# Editing a minibinder against RNA polymerase subunit omega

The target is DNA-directed RNA polymerase subunit omega from the PVC group.

Target sequence: MNLNYLNIAEEKIPNIPMLVNLISYRTRQLNAGARPMVKPDHPEQDKHDIVLKEIAEGLLTAEMVFSQEEPEIPGLDFDASILL

Starting binder: MSIEEAYNLVDKINVKMYEAVEETIEEIAKEAGLSEETEKKLRKELIILFIKLDDYLDKLVEEVLS

Predicted structure:
Amino acid sequence: MNLNYLNIAEEKIPNIPMLVNLISYRTRQLNAGARPMVKPDHPEQDKHDIVLKEIAEGLLTAEMVFSQEEPEIPGLDFDASILL
Amino acid sequence: MSIEEAYNLVDKINVKMYEAVEETIEEIAKEAGLSEETEKKLRKELIILFIKLDDYLDKLVEEVLS
């Protein structure tokens, strides 16, 4: 796991359950054949590190993924429990 | 149960596990007087562990339901 990308990702998304679930969701998309939004550091880079790079570069945010269930950052509902 | 429903369950498990562990860490840090550096290191290792556990749970879901 790339600690530099992880550190930056934690700064951007300090809600850890939300960060983990965002990484999970995006990794599933990449496994299903979605194209990365960043150039991988190398061709065989671990998909978790690719996702961390997407977050670190500001291209992937929790609002992009979870706001499709609600258009904005959700309040304290079910999506809020993911955000905590 | 559909695979998407199973993934949503995994996501909920991740939230609940973090909540339980976070509450325990806060209590221990307060009672034991853990340094800020030690608490940060512990939280970092937990994040790494949660990412690895999520990956395992997602694989389990895929084996069972696909």

Every structure and effect described here comes from computational prediction, and none is measured.

## Mutant 1

Problem: After changing leucine 46 to lysine and aspartate 54 to glutamine, how does the binder compare with the starting design, our first incumbent?

Solution: It is predicted to bind comparably, so the incumbent stays. Position 46 has no lasting target contact either way. Gln54 trades a hydrogen bond to target Ser24 for one to target Asn21, which loses its bond to binder Asn14. The exchanges may roughly cancel.

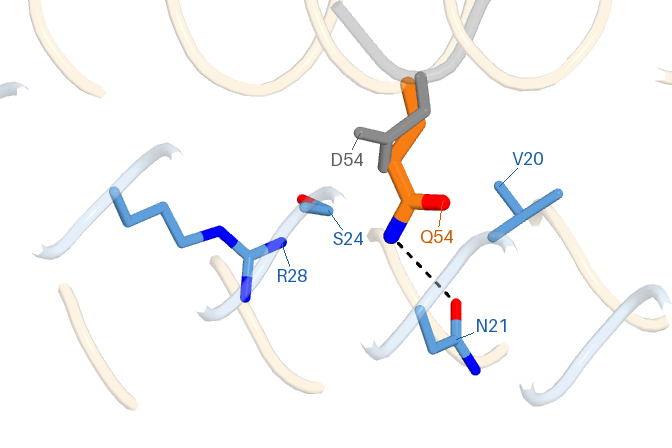
Aspartate 54 to glutamine, with the old side chain gray, the new one orange, and target Val20, Asn21, Ser24 and Arg28 blue. In every panel, a dashed line is a polar contact in that particular model; the text goes by what most predictions agree on, which may be fewer bonds.

## Mutant 2

Problem: Does changing isoleucine 51 to methionine compromise binding?

Solution: Yes, predicted binding suffers. Methionine keeps isoleucine's target neighbors, Met1, Ile23 and His48, and adds a backbone hydrogen bond with His48. Elsewhere, hydrogen bonds from binder Asn14 and Asp58 disappear. The stiffer, branched isoleucine may fit this largely nonpolar patch better.

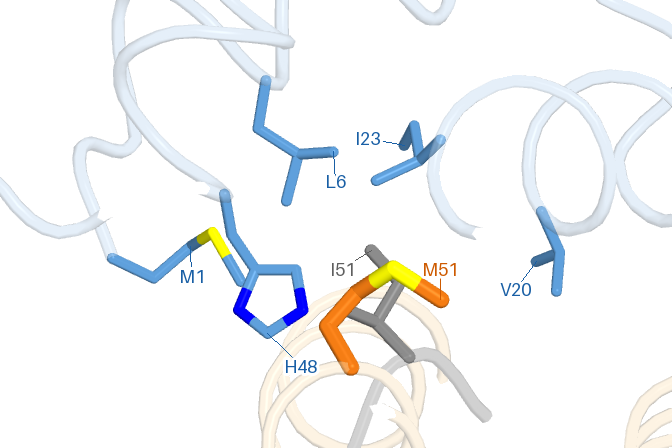
Isoleucine 51 to methionine, among target Met1, Ile23 and His48.

## Mutant 3

Problem: Suppose we change tyrosine 18 to serine and aspartate 54 to histidine. Is that an upgrade?

Solution: No, the prediction is more of a wash. Ser18 still touches target Pro17 but no longer reaches Ile16, which binder Glu22 picks up. His54 hydrogen-bonds to target Arg28 as well as Ser24, perhaps helping to offset the missing tyrosine ring.

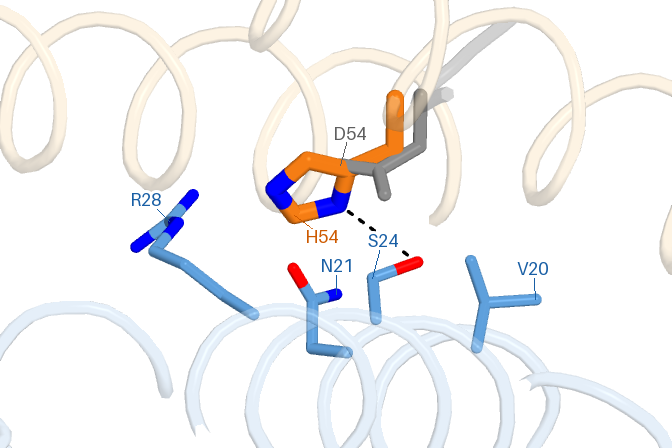
Aspartate 54 to histidine, near target Ser24 and Arg28.

## Mutant 4

Problem: Following the edits isoleucine 47 to glutamine and aspartate 58 to leucine, how does binding compare with the incumbent's?

Solution: It is predicted to be worse. Gln47 stays against target Glu10 and Ile16 and adds a hydrogen bond to Glu10. Leu58 lies against target Ser24 and Arg28 but cannot make aspartate's hydrogen bond or salt bridge, a plausible cost that the paired edits leave unproven.

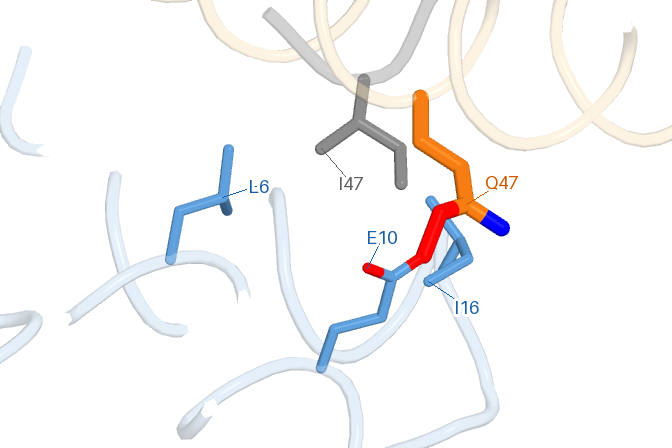
Isoleucine 47 to glutamine, beside target Leu6, Glu10 and Ile16.

## Mutant 5

Problem: Is binding compromised by changing tyrosine 7 to serine and aspartate 54 to alanine?

Solution: Yes, modelled binding weakens. A serine hydrogen bond replaces the ring resting on target Arg28, and binder Asp11 loses its salt bridge to that arginine. Ala54 only grazes target Val20 and Ser24, without the old hydrogen bond. Either edit could be responsible.

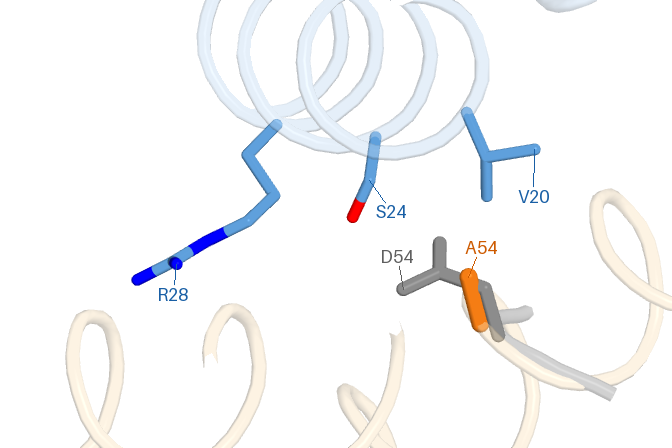
Aspartate 54 to alanine, with target Val20, Ser24 and Arg28.

## Mutant 6

Problem: Would changing tyrosine 7 to aspartate and isoleucine 47 to methionine be an upgrade?

Solution: No, it is a large predicted downgrade. In the incumbent, Tyr7 leans on target Arg28, and Ile47 on target Glu10 and Ile16. The mutant cannot be placed reliably on the target, so its contacts offer no explanation.

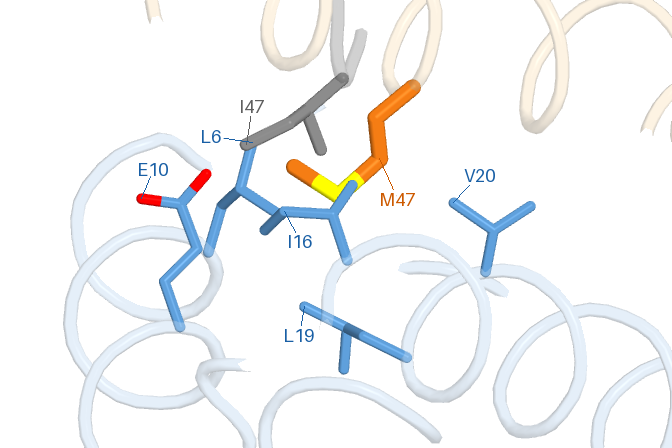
Isoleucine 47 to methionine, with target Leu6, Glu10 and Ile16.

## Mutant 7

Problem: How does the binder fare against the incumbent after changing aspartate 11 to proline?

Solution: It is expected to bind worse. Asp11 makes a backbone hydrogen bond with target Asn21 and a salt bridge with target Arg28. Proline loses both and merely brushes the target. Lacking a backbone amide hydrogen, it may also distort the binder's first helix.

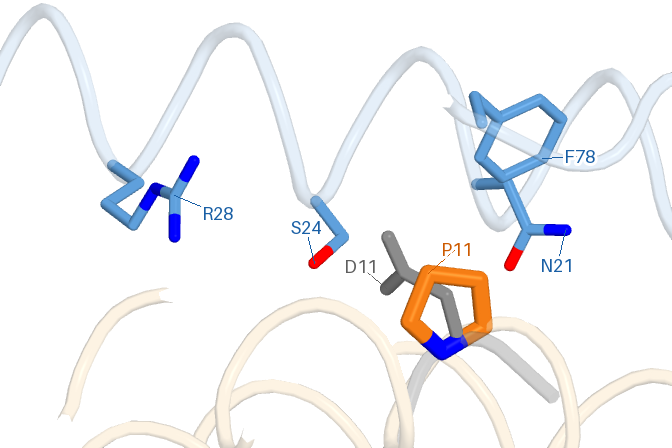
Aspartate 11 to proline, near target Asn21, Arg28 and Phe78.

## Mutant 8

Problem: Do the edits aspartate 11 to leucine and isoleucine 51 to proline compromise binding?

Solution: Yes, computed binding declines. Leu11 settles against target Ser24 and Tyr25, giving up the salt bridge to Arg28. Pro51 keeps target Met1 and His48 but loses Ile23. Lost charge pairing and a strained second helix could both contribute.

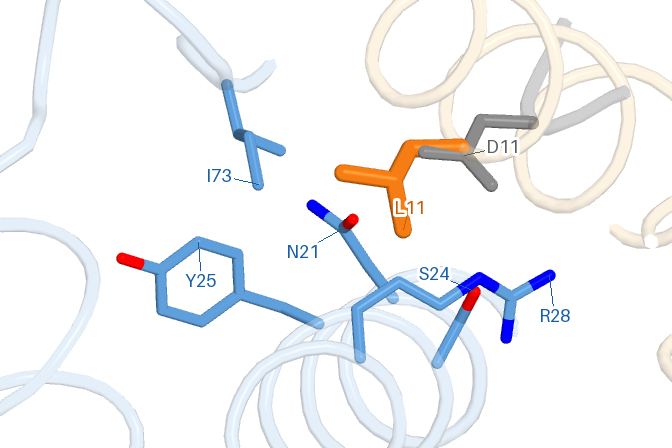
Aspartate 11 to leucine, beside target Asn21, Ser24, Tyr25 and Arg28.

## Mutant 9

Problem: Suppose we change isoleucine 48 to lysine and aspartate 54 to glutamine. Does binding improve?

Solution: No, it is predicted to stay about level. Position 48 switches from target Leu6 to Met1, while Gln54 hydrogen-bonds to target Asn21 as well as Ser24. Lysine's long carbon stem may stand in for some of isoleucine's nonpolar surface.

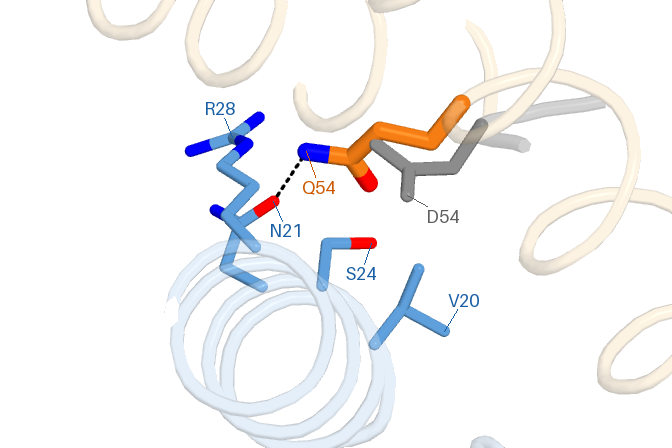
Aspartate 54 to glutamine, near target Asn21 and Ser24.

## Mutant 10

Problem: After changing aspartate 54 to glycine, how does the binder compare with the incumbent?

Solution: It is predicted to bind better and becomes the incumbent. Glycine gives up the hydrogen bond to target Ser24, but binder Phe50 and Ile51 now meet target Val20, and binder Asp58 nestles against target Arg28. Closer packing may outweigh the lost polar contacts. Small size is no guarantee, since alanine here fares worse when paired with Ser7.

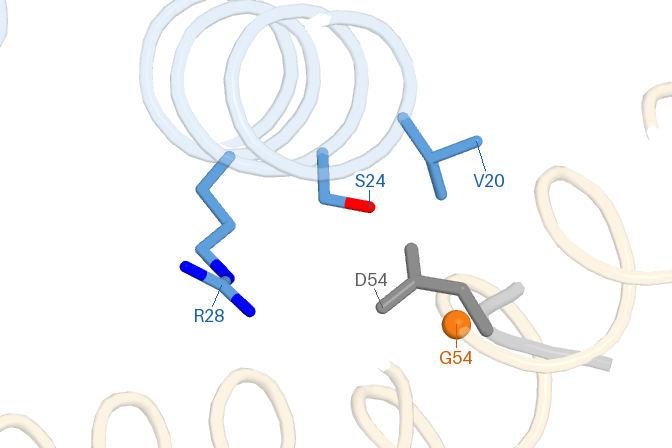
Aspartate 54 to glycine, facing target Val20, Ser24 and Arg28.

## Mutant 11

Problem: Does changing lysine 44 to glutamine and aspartate 58 to arginine compromise binding?

Solution: Yes, predicted binding falls sharply. Gln44 hydrogen-bonds to target Asn7 and Glu10 but loses lysine's salt bridge to Glu10. Arg58 replaces another salt bridge with a positive charge beside target Arg28. Both edits spoil charge pairing, and their shares of the damage are unknown.

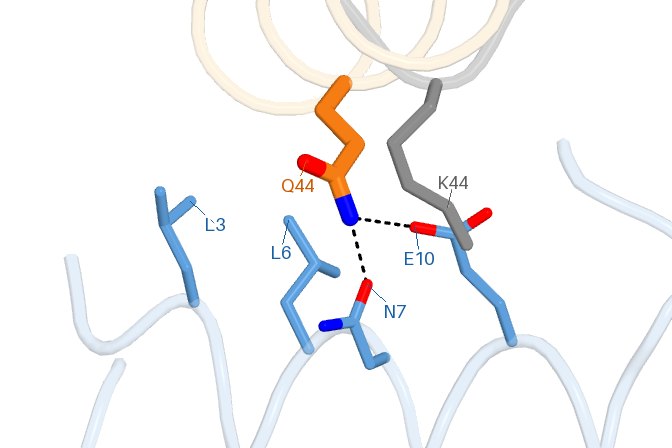
Lysine 44 to glutamine, beside target Leu6, Asn7 and Glu10.

## Mutant 12

Problem: Would changing isoleucine 13 to leucine and glutamate 19 to tyrosine upgrade binding?

Solution: Yes, it is a predicted upgrade, and both edits carry forward. Glu19 hardly reaches target Leu84, whereas Tyr19 lies against both Leu84 and Pro17, nonpolar partners that suit a ring. Position 13 has no stable target contact before or after, though an indirect contribution remains possible.

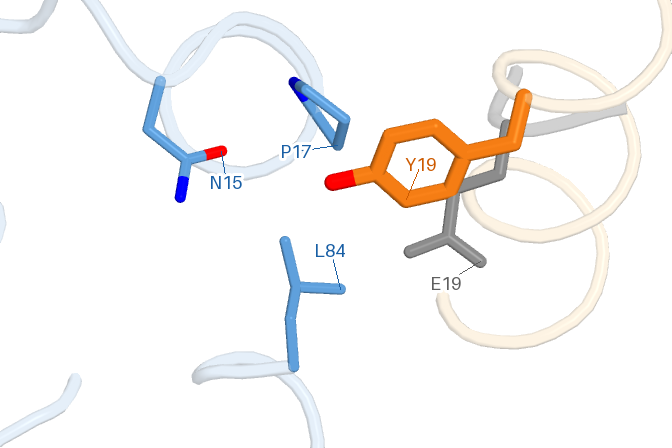
Glutamate 19 to tyrosine, with target Asn15, Pro17 and Leu84.

## Mutant 13

Problem: Following the edits tyrosine 18 to alanine and lysine 44 to arginine, where does the binder stand?

Solution: It is predicted to bind far worse than the incumbent. Arg44 retains lysine's links to target Leu6, Asn7 and Glu10, but Ala18 loses target Ile16 and the binder shifts position. Because the earlier Ser18 mutant holds level, ring loss alone is an uncertain explanation.

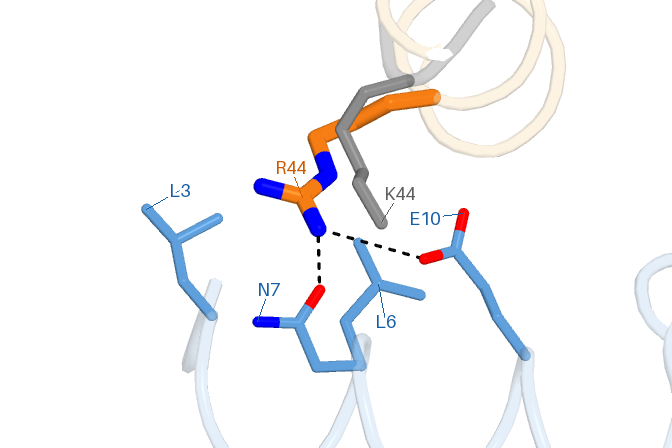
Lysine 44 to arginine, near target Leu6, Asn7 and Glu10.

## Mutant 14

Problem: Is binding compromised by changing tyrosine 19 to histidine and isoleucine 47 to leucine?

Solution: No, modelled binding is about unchanged, and the incumbent stays. His19 loses target Leu84 and only skims Pro17. Leu47 keeps target Leu6, Glu10 and Ile16 and also reaches Leu19, so one edit may compensate for the other.

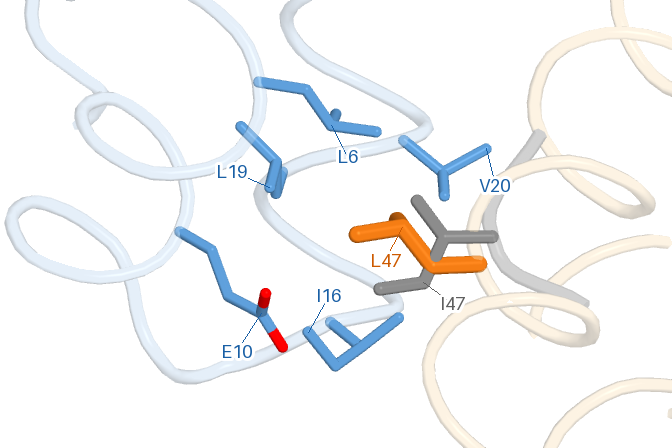
Isoleucine 47 to leucine, among target Leu6, Glu10, Ile16 and Leu19.

## Mutant 15

Problem: Suppose we change glutamate 4 to lysine and tyrosine 7 to histidine. Is that an upgrade?

Solution: No, it is a computed downgrade. Position 4, previously unengaged, gains a salt bridge to target Asp77, and His7 still rests on target Arg28. These contacts do not explain the decline, although the smaller ring may cover arginine less well.

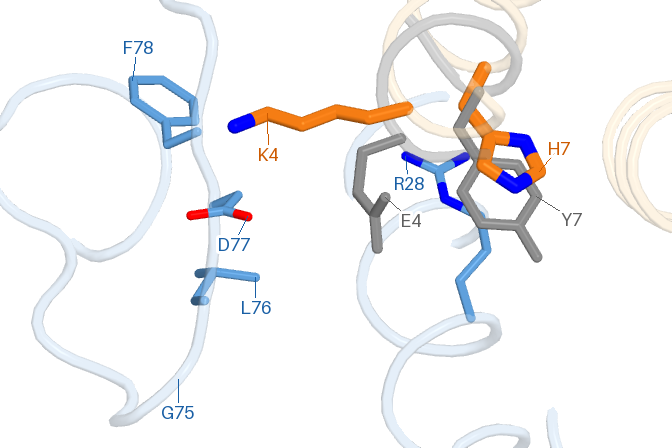
Glutamate 4 to lysine and tyrosine 7 to histidine, with target Arg28 and Asp77.

## Mutant 16

Problem: After changing valine 15 to threonine and isoleucine 47 to histidine, how does binding compare?

Solution: It is predicted to be stronger, making this mutant the incumbent. Threonine, shaped like valine, keeps target Pro17 and adds a hydrogen bond to Asn21. His47 loses target Leu6 but stays against Ile16 and Glu10, now hydrogen-bonding to the latter. Both add a polar link while retaining packing, and either could drive the gain.

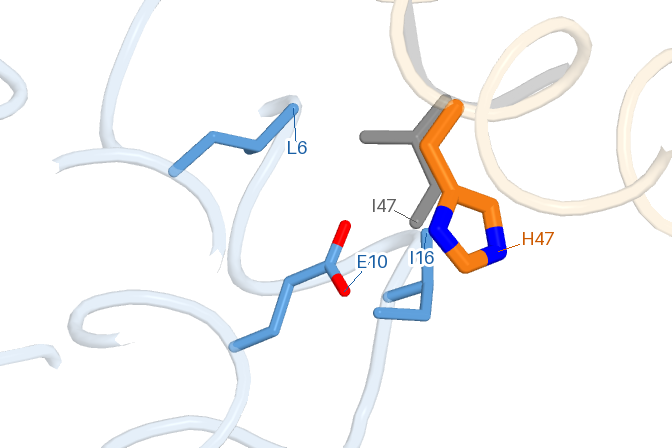
Isoleucine 47 to histidine, beside target Leu6, Glu10 and Ile16.

## Mutant 17

Problem: Does changing threonine 15 to serine compromise binding?

Solution: No, predicted binding holds about level, and the incumbent keeps threonine. Serine retains the hydrogen bond to target Asn21 but loses touch with Pro17, suggesting that threonine's methyl group adds little here.

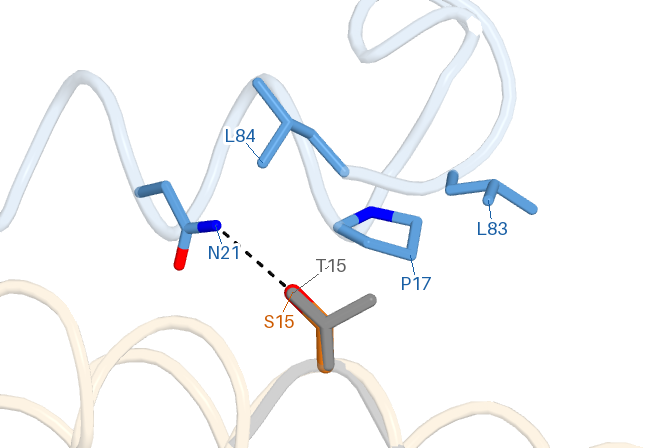
Threonine 15 to serine, with the old binder overlaid on the new pose near target Pro17 and Asn21.

## What this target wants

The best design overall is mutant 16: MSIEEAYNLVDKLNTKMYYAVEETIEEIAKEAGLSEETEKKLRKELHILFIKLGDYLDKLVEEVLS

It carries isoleucine 13 to leucine, valine 15 to threonine, glutamate 19 to tyrosine, isoleucine 47 to histidine and aspartate 54 to glycine. Its predicted binding is far better than the starting design's, and its interface is modelled with confidence.

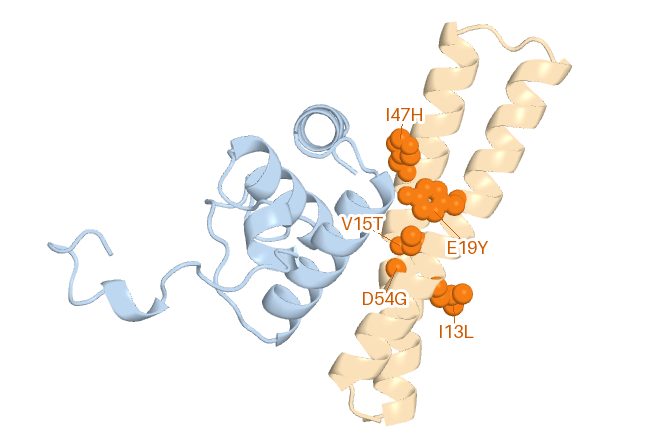
The final complex, with the target pale blue, the binder pale orange and side chains that differ from the start as orange spheres.

The predictions favor complementary charges around a nonpolar center. Target Arg28 is best served by acidic Asp11 and Asp58 and the ring of Tyr7, while target Glu10 pairs with positive Lys44 and hydrogen-bonding His47. Binder Ile48 and Ile51 supply hydrophobic packing around target Met1, and the rings of Tyr18 and Tyr19 cover target Pro17. A small hydroxyl side chain at binder position 15 suits target Asn21. Glycine at 54 is the only improvement isolated by a single edit.

The predictions disfavor proline at binder position 11 and methionine at 51. On the evidence of paired edits, they also argue against replacing Tyr7, removing the salt bridges at 11, 44 or 58, combining Ala18 with Arg44, or setting a positive charge beside target Arg28.